Antibody Fv variants against a Corynebacterium DUF3806 protein

The site on this DUF3806 domain-containing protein from Corynebacterium posed a mixed chemical problem. Its helices and loops set carboxylates close to hydrophobic side chains and exposed backbone, and an antibody covering such a surface displaces water from all of them. All structures and binding outcomes here were computed, not measured.

Target sequence: MFTDIDDATRAHIDRDLAEAAVAGINGSISDIVASFEETLGEYLALDPDLQRAYPRGDTARIFGTALGDAFIREHGFQWQMLNDDYGTDLVVASPSRDMYTAPLVVVDTRFEDDETGKLTAFIAQFLGE

Starting Fv: VH: QVQLQESGPGLVKPSETLSLTCTVSGFFSSLVHWHWVRQAPGKGLEWLGVIVGKDIAVYNTPFTSRLTISVDTSKNQFSLKLSSVTAADTAVYYCARNESHGLLHWGQGTLVTVSS VL: EIVLTQSPDFQSVTPKEKVTITCRASQSSDSSPHWYQQKPDQSPKLLIKHTSTLMSGIPSRFSGSGSGTDFTLTINSLEAEDAATYYCQQKPRPTRTFGQGTKLEIK

Modelled complex:
């Protein structure tokens, strides 16, 4: 079940998008994904101690929010809350709601990978490319 | 608009520590990475290192024993210290900001001469 | 460690000519190289990101290509203002490395 985001959620998104713009990750879906893969590669190359200190939460939130915004700009998606039996997720969804993804979760999950490229592959499959 | 400016002594004696500061006018973000690059007179670019956030520094291999990069977010500054310098360390030193697109923003560079 | 070797080290060129600069990595990396231009007494300027993506404001006569260990910067119809030193950069994570540079001078 999809519901509109509230004002607090909008404010958080706007703040994260301002930070994304400072970081130069406010371009196309393709640009944001490529930039994330570079960032993930740097993370994966760190020793375990440095990985634990890495600002993974902030990084995933900003990239995920930027990616969600790019879906809005390029494909006319909208921010929605998706409510199901397991909880509530912040998603971007197509106007018909037949396509949707949780960009913050999809990006954050990549930090558990052992190689780069899985976000690129996910986006290509998701968009039918 | 992001601007970076290097500052510090232009002359350093051999065996001493070269110390430079880069002041950033603009947003300081945990997602941007801060680099030092140098160029000896008539030579190519040499990457020295990067700092991510305040705690994660990665140095070019020849410099791991002599180089420290640190950040002071309250002053919008990051710094370079290079110990035990020799004449080979004479160069123009650049600070740069890595966005997701490589080193897009550079300072104008500062010449540091290592001489008695 | 990845060493980037550019070719040529130096080339004297005539305006309107096509100029090709190569960058060869000693081993492949999963990161796509960038290209920088540096004019005398200036800071380097990012021209091309990720092998082939032209930065905003860079003239369309510049292009990049390549894959694996072999990458190319091309200037299609050289202008006098393109006299500069060109550097490729790649990262053999977690570090970075530059090629030794290619200097172009106008005849």
């Amino acid at each position: 079940m999809f519901t509109d985001i509230d004002d607090a959620t909008r404010a958080h998104i706007d703040r994260d998008l301002a930070e994304a713009a400072v970081a130069g990750i406010n371009g196309s879906i393709s640009d944001i994904v490529a930039s994330f893969e570079e960032t993930l590669g740097e993370y994966l190359a760190l020793d375990p101690d440095l990985q634990r200190a890495y600002p993974r939460g902030d990084t995933a939130r900003i990239f995920g929010t930027a990616l969600g915004d790019a879906f809005i700009r390029e494909h006319g998606f909208q921010w929605q809350m998706l409510n199901d039996d397991y909880g509530t997720d912040l998603v971007v969804a197509s106007p018909s709601r037949d396509m949707y993804t949780a960009p913050l979760v999809v990006v954050d999950t990549r930090f558990e990978d052992d190689e780069t490229g899985k976000l690129t592959a996910f986006i290509a499959q998701f968009l039918g490319e | 608009q992001v601007q970076l400016q290097e500052s510090g002594p232009g002359l350093v004696k051999p065996s001493e520590t070269l110390s430079l500061t880069c002041t950033v006018s603009g947003f300081f973000s945990s997602l941007v990475h801060w680099h030092w690059v140098r160029q000896a007179p008539g030579k190519g670019l040499e990457w020295l290192g990067v700092i991510v956030g305040k705690d994660i520094a990665v140095y070019n291999t020849p410099f791991t024993s002599r180089l420290t990069i640190s950040v002071d977010t309250s002053k919008n500054q990051f710094s370079l210290k290079l110990s035990s310098v020799t004449a080979a360390d004479t160069a123009v030193y650049y600070c740069a900001r890595n966005e997701s697109h490589g080193l897009l923003h550079w300072g104008q560079g500062t010449l540091v001469t290592v001489s008695s | 460690e990845i060493v980037l070797t550019q070719s040529p080290d130096f080339q004297s060129v005539t305006p309107k000519e096509k100029v090709t600069i190569t960058c060869r990595a000693s081993q492949s990396s999963d990161s796509s190289p960038h290209w920088y231009q540096q004019k005398p007494d200036q800071s380097p300027k990012l021209l091309i990101k990720h092998t082939s993506t032209l930065m905003s404001g860079i003239p369309s006569r510049f292009s990049g290509s390549g894959s694996g260990t072999d990458f190319t910067l091309t200037i299609n119809s050289l202008e006098a203002e393109d006299a500069a030193t060109y550097y490729c950069q790649q990262k053999p994570r977690p570090t970075r490395t530059f090629g030794q540079g290619t200097k172009l001078e106008i005849k």

Numbering is sequential along each chain, and binder residues are marked VH or VL. In the starting model, VH CDR-H1 lay against target E19, V22 and A23 and reached I25, I62 and F63. CDR-H2 met target L46, A53 and Y54, CDR-H3 sat at target G24 and S35, and CDR-L3 faced target E38 and E42. Each round began from the best design so far.

In round 1, once VH H101F + VL R93Y was made, the predicted interaction with the target was undermined. VH H101 had only grazed target S35, whereas VL R93 had formed a salt bridge with target E38 and rested against G41 and E42. The variant could not be placed reliably on the target, and this round could not apportion the loss between the two aromatic replacements. Neither was kept.

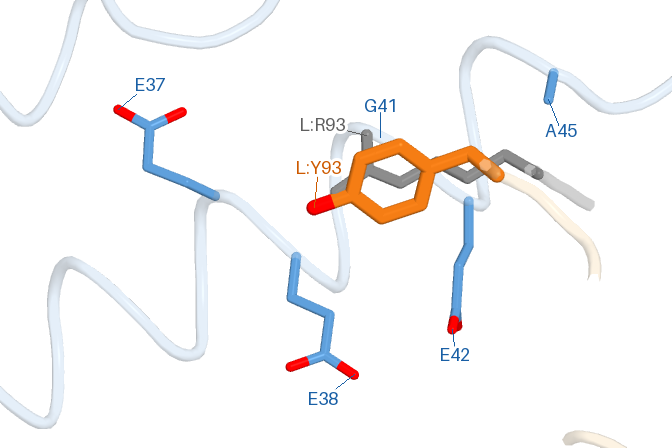
VL R93Y near target E38, G41 and E42, with the old side chain in gray, the new one in orange and target residues in blue. In every panel, a dashed line is a polar contact in that particular model; the text goes by what most predictions agree on, which may be fewer bonds.

Round 2 tried VH L31K, by the model's reckoning a far weaker binder than the starting design. The CDR-H1 leucine had nestled among target A23, I25, I62 and F63. No dependable structure emerged for the lysine variant, but burying a charge among these nonpolar side chains would probably be costly, even with acidic residues nearby. Leucine stayed.

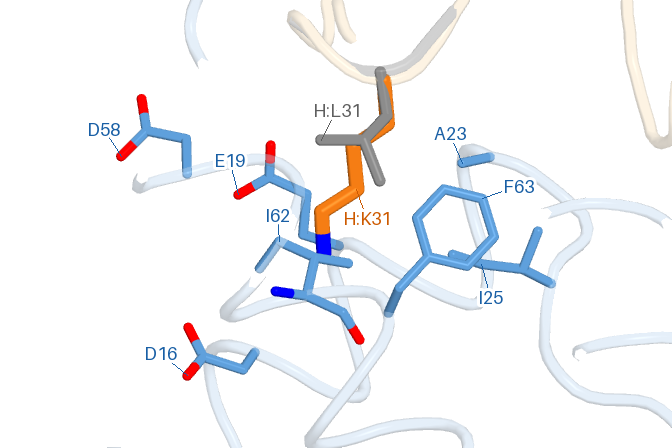
VH L31K laid onto the earlier design's pose, with target A23, I25, I62 and F63.

In round 3, the likely effect of VL R93F was that predicted binding got weaker, and the edit was dropped. Phenylalanine could not reproduce the arginine's salt bridge to target E38, and a rigid ring may have fitted poorly against target G41 and E42. The variant's placement was too uncertain to distinguish these explanations.

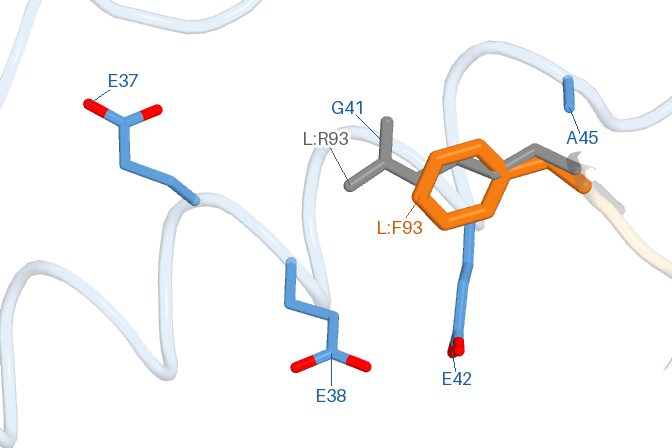
VL R93F beside target E37, E38, G41, E42 and A45.

Round 4 evaluated VH E99R, which hurt predicted binding badly. The CDR-H3 glutamate had lain against target G24, in a loop. Arginine reversed the charge and added bulk, perhaps more than this close approach to the backbone allowed, although there was no trustworthy pose to confirm it. The edit was discarded.

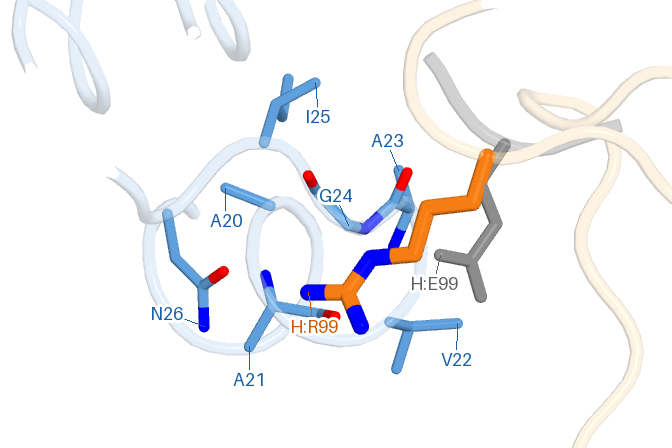
VH E99R laid onto the earlier design's pose, along target A20 through N26.

For the VH S29K variant in round 5, computed binding deteriorated. The CDR-H1 serine had sat against target E19 and hydrogen-bonded to it. Lysine could in principle pair with that glutamate, but the model settled on no clear arrangement. A short hydroxyl side chain may have suited the spacing better than a long, flexible amine, and serine was retained.

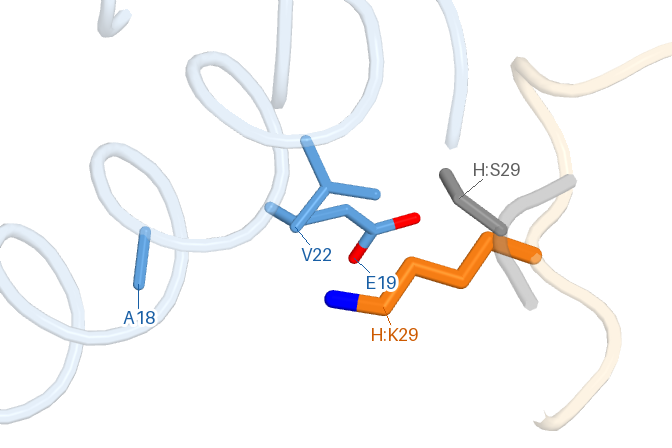
VH S29K with target A18, E19 and V22.

In round 6, the interface of VH H33L + VL S32I was predicted to be worse than that of the starting design. Both original residues had been peripheral, with VH H33 brushing target E42 and Y54, and VL S32 brushing target E38. Those slight contacts did not explain the loss, and the variant's own contacts remained unresolved. Both edits were left behind.

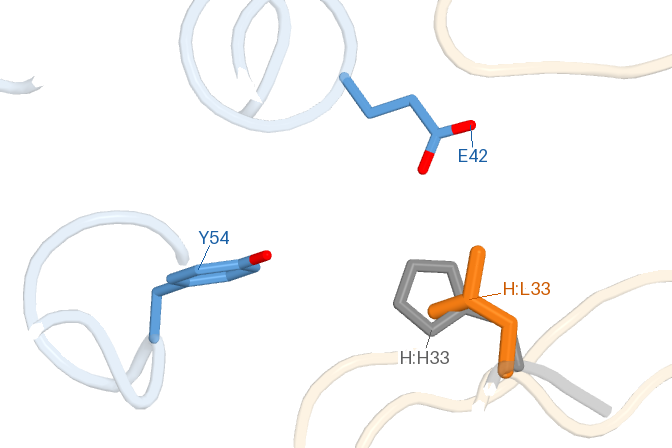
VH H33L next to target E42 and Y54.

In round 7, once VH E99S was made, the modelled interaction was weakened. Serine removed the charge but also shortened the side chain that had lain on target G24. With no reliable pose for the variant, lost reach was only a plausible explanation. The starting design remained the best design so far.

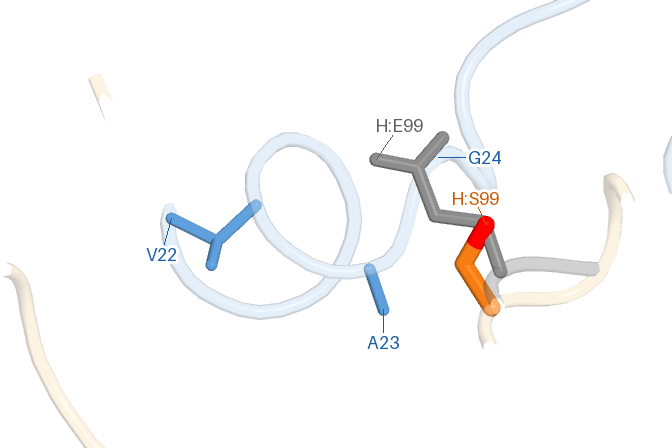
VH E99S with target V22, A23 and G24.

Round 8 tried VH E99Q, which the model reckoned a stronger binder than the best design so far. Glutamine preserved the contact with target G24 and added a hydrogen bond to the backbone of target A21. Read alongside arginine and serine, this suggested that the position favored glutamate's length with a neutral tip able to donate a hydrogen bond. VH E99Q was carried forward.

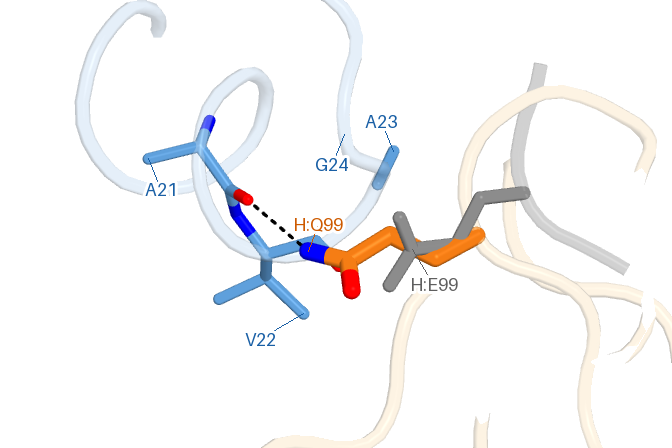
VH E99Q beside target A21, V22, A23 and G24.

In round 9, the likely effect of VH V32N was that predicted binding got much weaker. The CDR-H1 valine had pressed against target V22 and A23, and the asparagine variant found no convincing position on the target. An amide there would presumably give up water without gaining polar partners from those side chains. The edit was not kept.

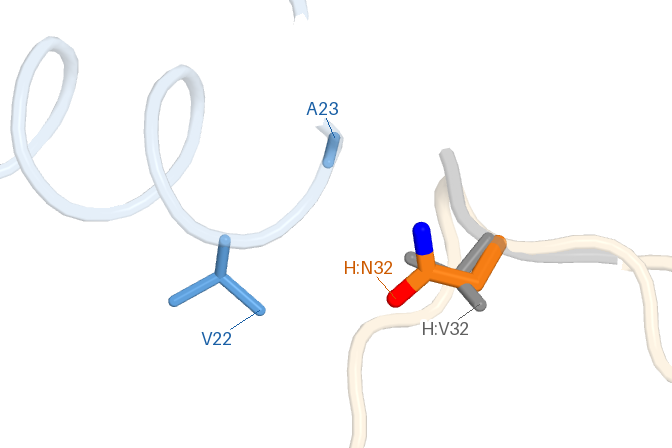
VH V32N facing target V22 and A23.

Round 10 evaluated VH S100N, which helped predicted binding. In the best design so far, this CDR-H3 serine had made a backbone-to-backbone hydrogen bond with target A23 and had also hydrogen-bonded to target S35. Asparagine held on to these and added a bond to the backbone of target G24. Its amide probably bridged the loop and the neighboring helix more fully than the hydroxyl had. VH S100N joined VH E99Q.

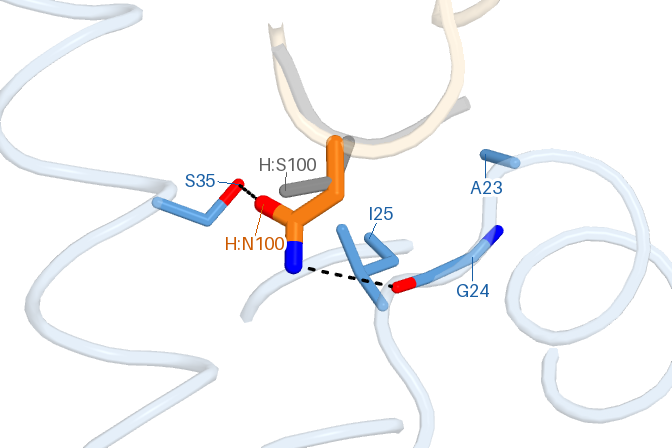
VH S100N among target A23, G24, I25 and S35.

For the VL K91T variant in round 11, modelled binding deteriorated sharply. The CDR-L3 lysine had lain along target E38 and formed salt bridges with E38 and E42, whereas threonine scarcely reached E38. Elsewhere, VL R93 lost its packing against target G41 and E42, and VL H50 gained a hydrogen bond to target E38. That bond apparently could not replace a long, positive side chain between the carboxylates, so lysine stayed.

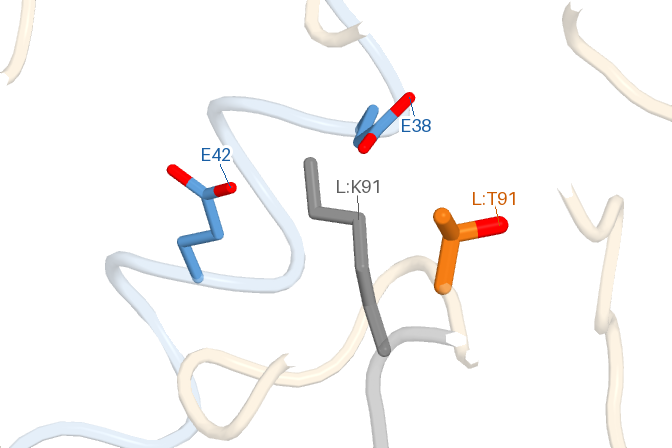
VL K91T with target E38 and E42.

In round 12, the interface of VL S31N was predicted to be about as good as that of the best design so far. The CDR-L1 serine had just skimmed target E38, and asparagine lay more fully against it. The added contact brought no hydrogen bond or salt bridge, which may be why it counted for little. The edit was not adopted.

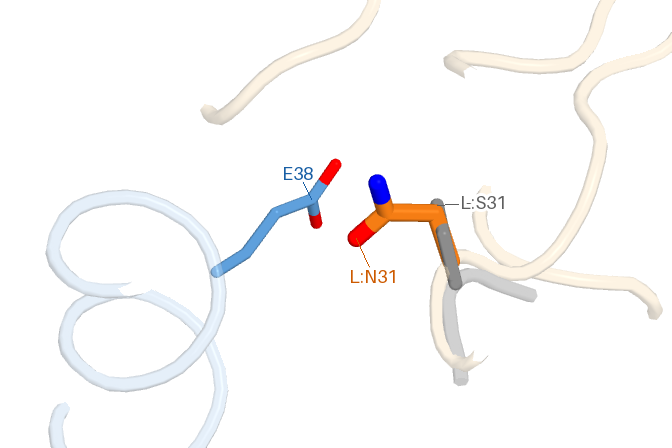
VL S31N beside target E38.

In round 13, once VH I56V was made, the predicted interaction was greatly strengthened. The CDR-H2 isoleucine had contacted target L46, A53 and Y54. Valine, though one carbon smaller, kept those contacts and also reached target L50. In CDR-H1, VH S30 gained packing and a hydrogen bond with target D58, and VH L31 gained contact with target T59. Trimming the side chain may have let VH settle closer, spreading the benefit beyond the edited loop. VH I56V was carried forward.

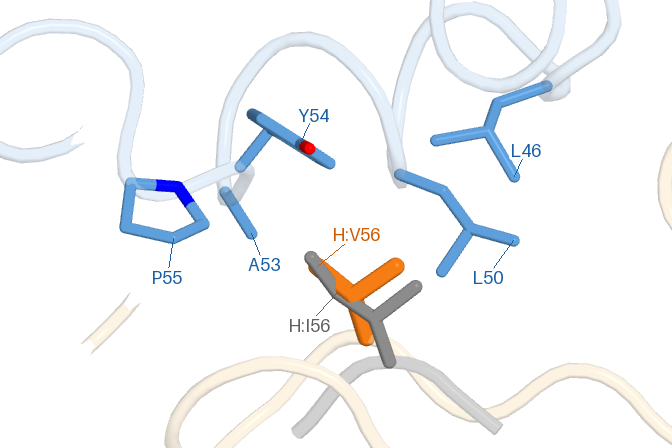
VH I56V among target L46, L50, A53, Y54 and P55.

Round 14 tried VH V32L + VL R93G, by the model's reckoning a stronger binder than the best design so far. VH L32 covered target V22 and A23, as valine had. VL R93 had by then been resting on target G41 and E42 without its original salt bridge, and glycine only grazed target E42 and A45. VL P94 gained contact with target L46, while VL R96 lost its salt bridge to target E42. Fuller hydrophobic packing or a more pliable CDR-L3 could have contributed, but neither edit was tested alone. Both were kept.

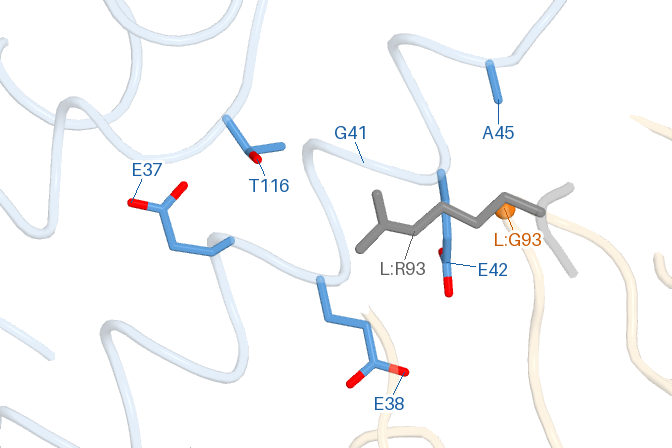
VL R93G near target E38, G41, E42 and A45.

In round 15, VL S31H left predicted binding neither stronger nor weaker. Histidine leaned on target E38, which serine had hardly touched. As with asparagine, extra contact at this edge of the interface seemed to add little, and serine was retained.

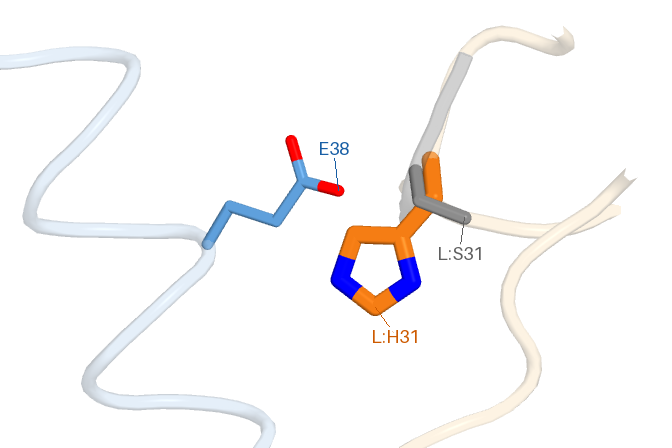
VL S31H beside target E38.

The best design overall carried VH V32L + I56V + E99Q + S100N and VL R93G. It was predicted to bind far better than the start, and its interface was modelled with confidence.

Final Fv: VH: QVQLQESGPGLVKPSETLSLTCTVSGFFSSLLHWHWVRQAPGKGLEWLGVIVGKDVAVYNTPFTSRLTISVDTSKNQFSLKLSSVTAADTAVYYCARNQNHGLLHWGQGTLVTVSS VL: EIVLTQSPDFQSVTPKEKVTITCRASQSSDSSPHWYQQKPDQSPKLLIKHTSTLMSGIPSRFSGSGSGTDFTLTINSLEAEDAATYYCQQKPGPTRTFGQGTKLEIK

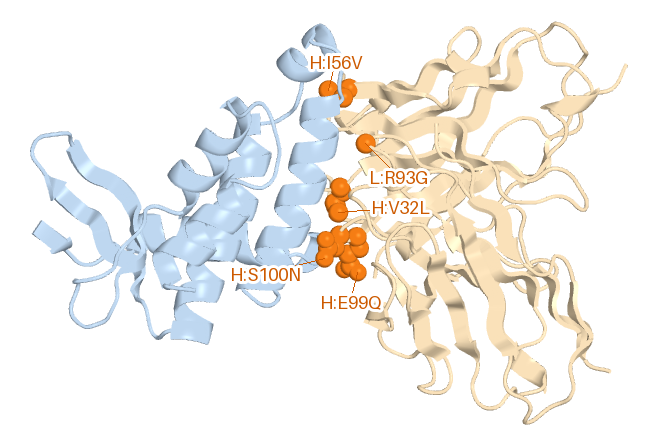
The whole final complex, with the target in pale blue, the binder in pale orange and side chains that differ from the start as orange spheres.

The predictions favored aliphatic side chains on the target's nonpolar patches: VH L31 among target A23, I25, T59, I62 and F63, VH L32 over target V22 and A23, and VH V56 against target L46, L50, A53 and Y54. Size mattered at VH 56, where valine was strongly preferred to isoleucine.

Along the target's backbone from V22 to G24, they favored neutral amides at VH 99 and 100. Small hydroxyl side chains at VH 29 and 30 supplied hydrogen bonds to target E19 and D58, and VH H101 bonded to target S35, T39 and E42 in the final model. Positive charge was most clearly favored at VL K91, between target E38 and E42. VL 31 was indifferent to the replacements tried, and VL 93 accepted glycine alongside VH V32L.

The changes to avoid, by these predictions, were lysine at VH 29 or 31, asparagine at VH 32, arginine or serine at VH 99, threonine at VL 91 and an aromatic ring at VL 93. Acidic as the target was, every added positive charge lowered predicted binding, so the chemistry and spacing at each position were a better guide than overall charge.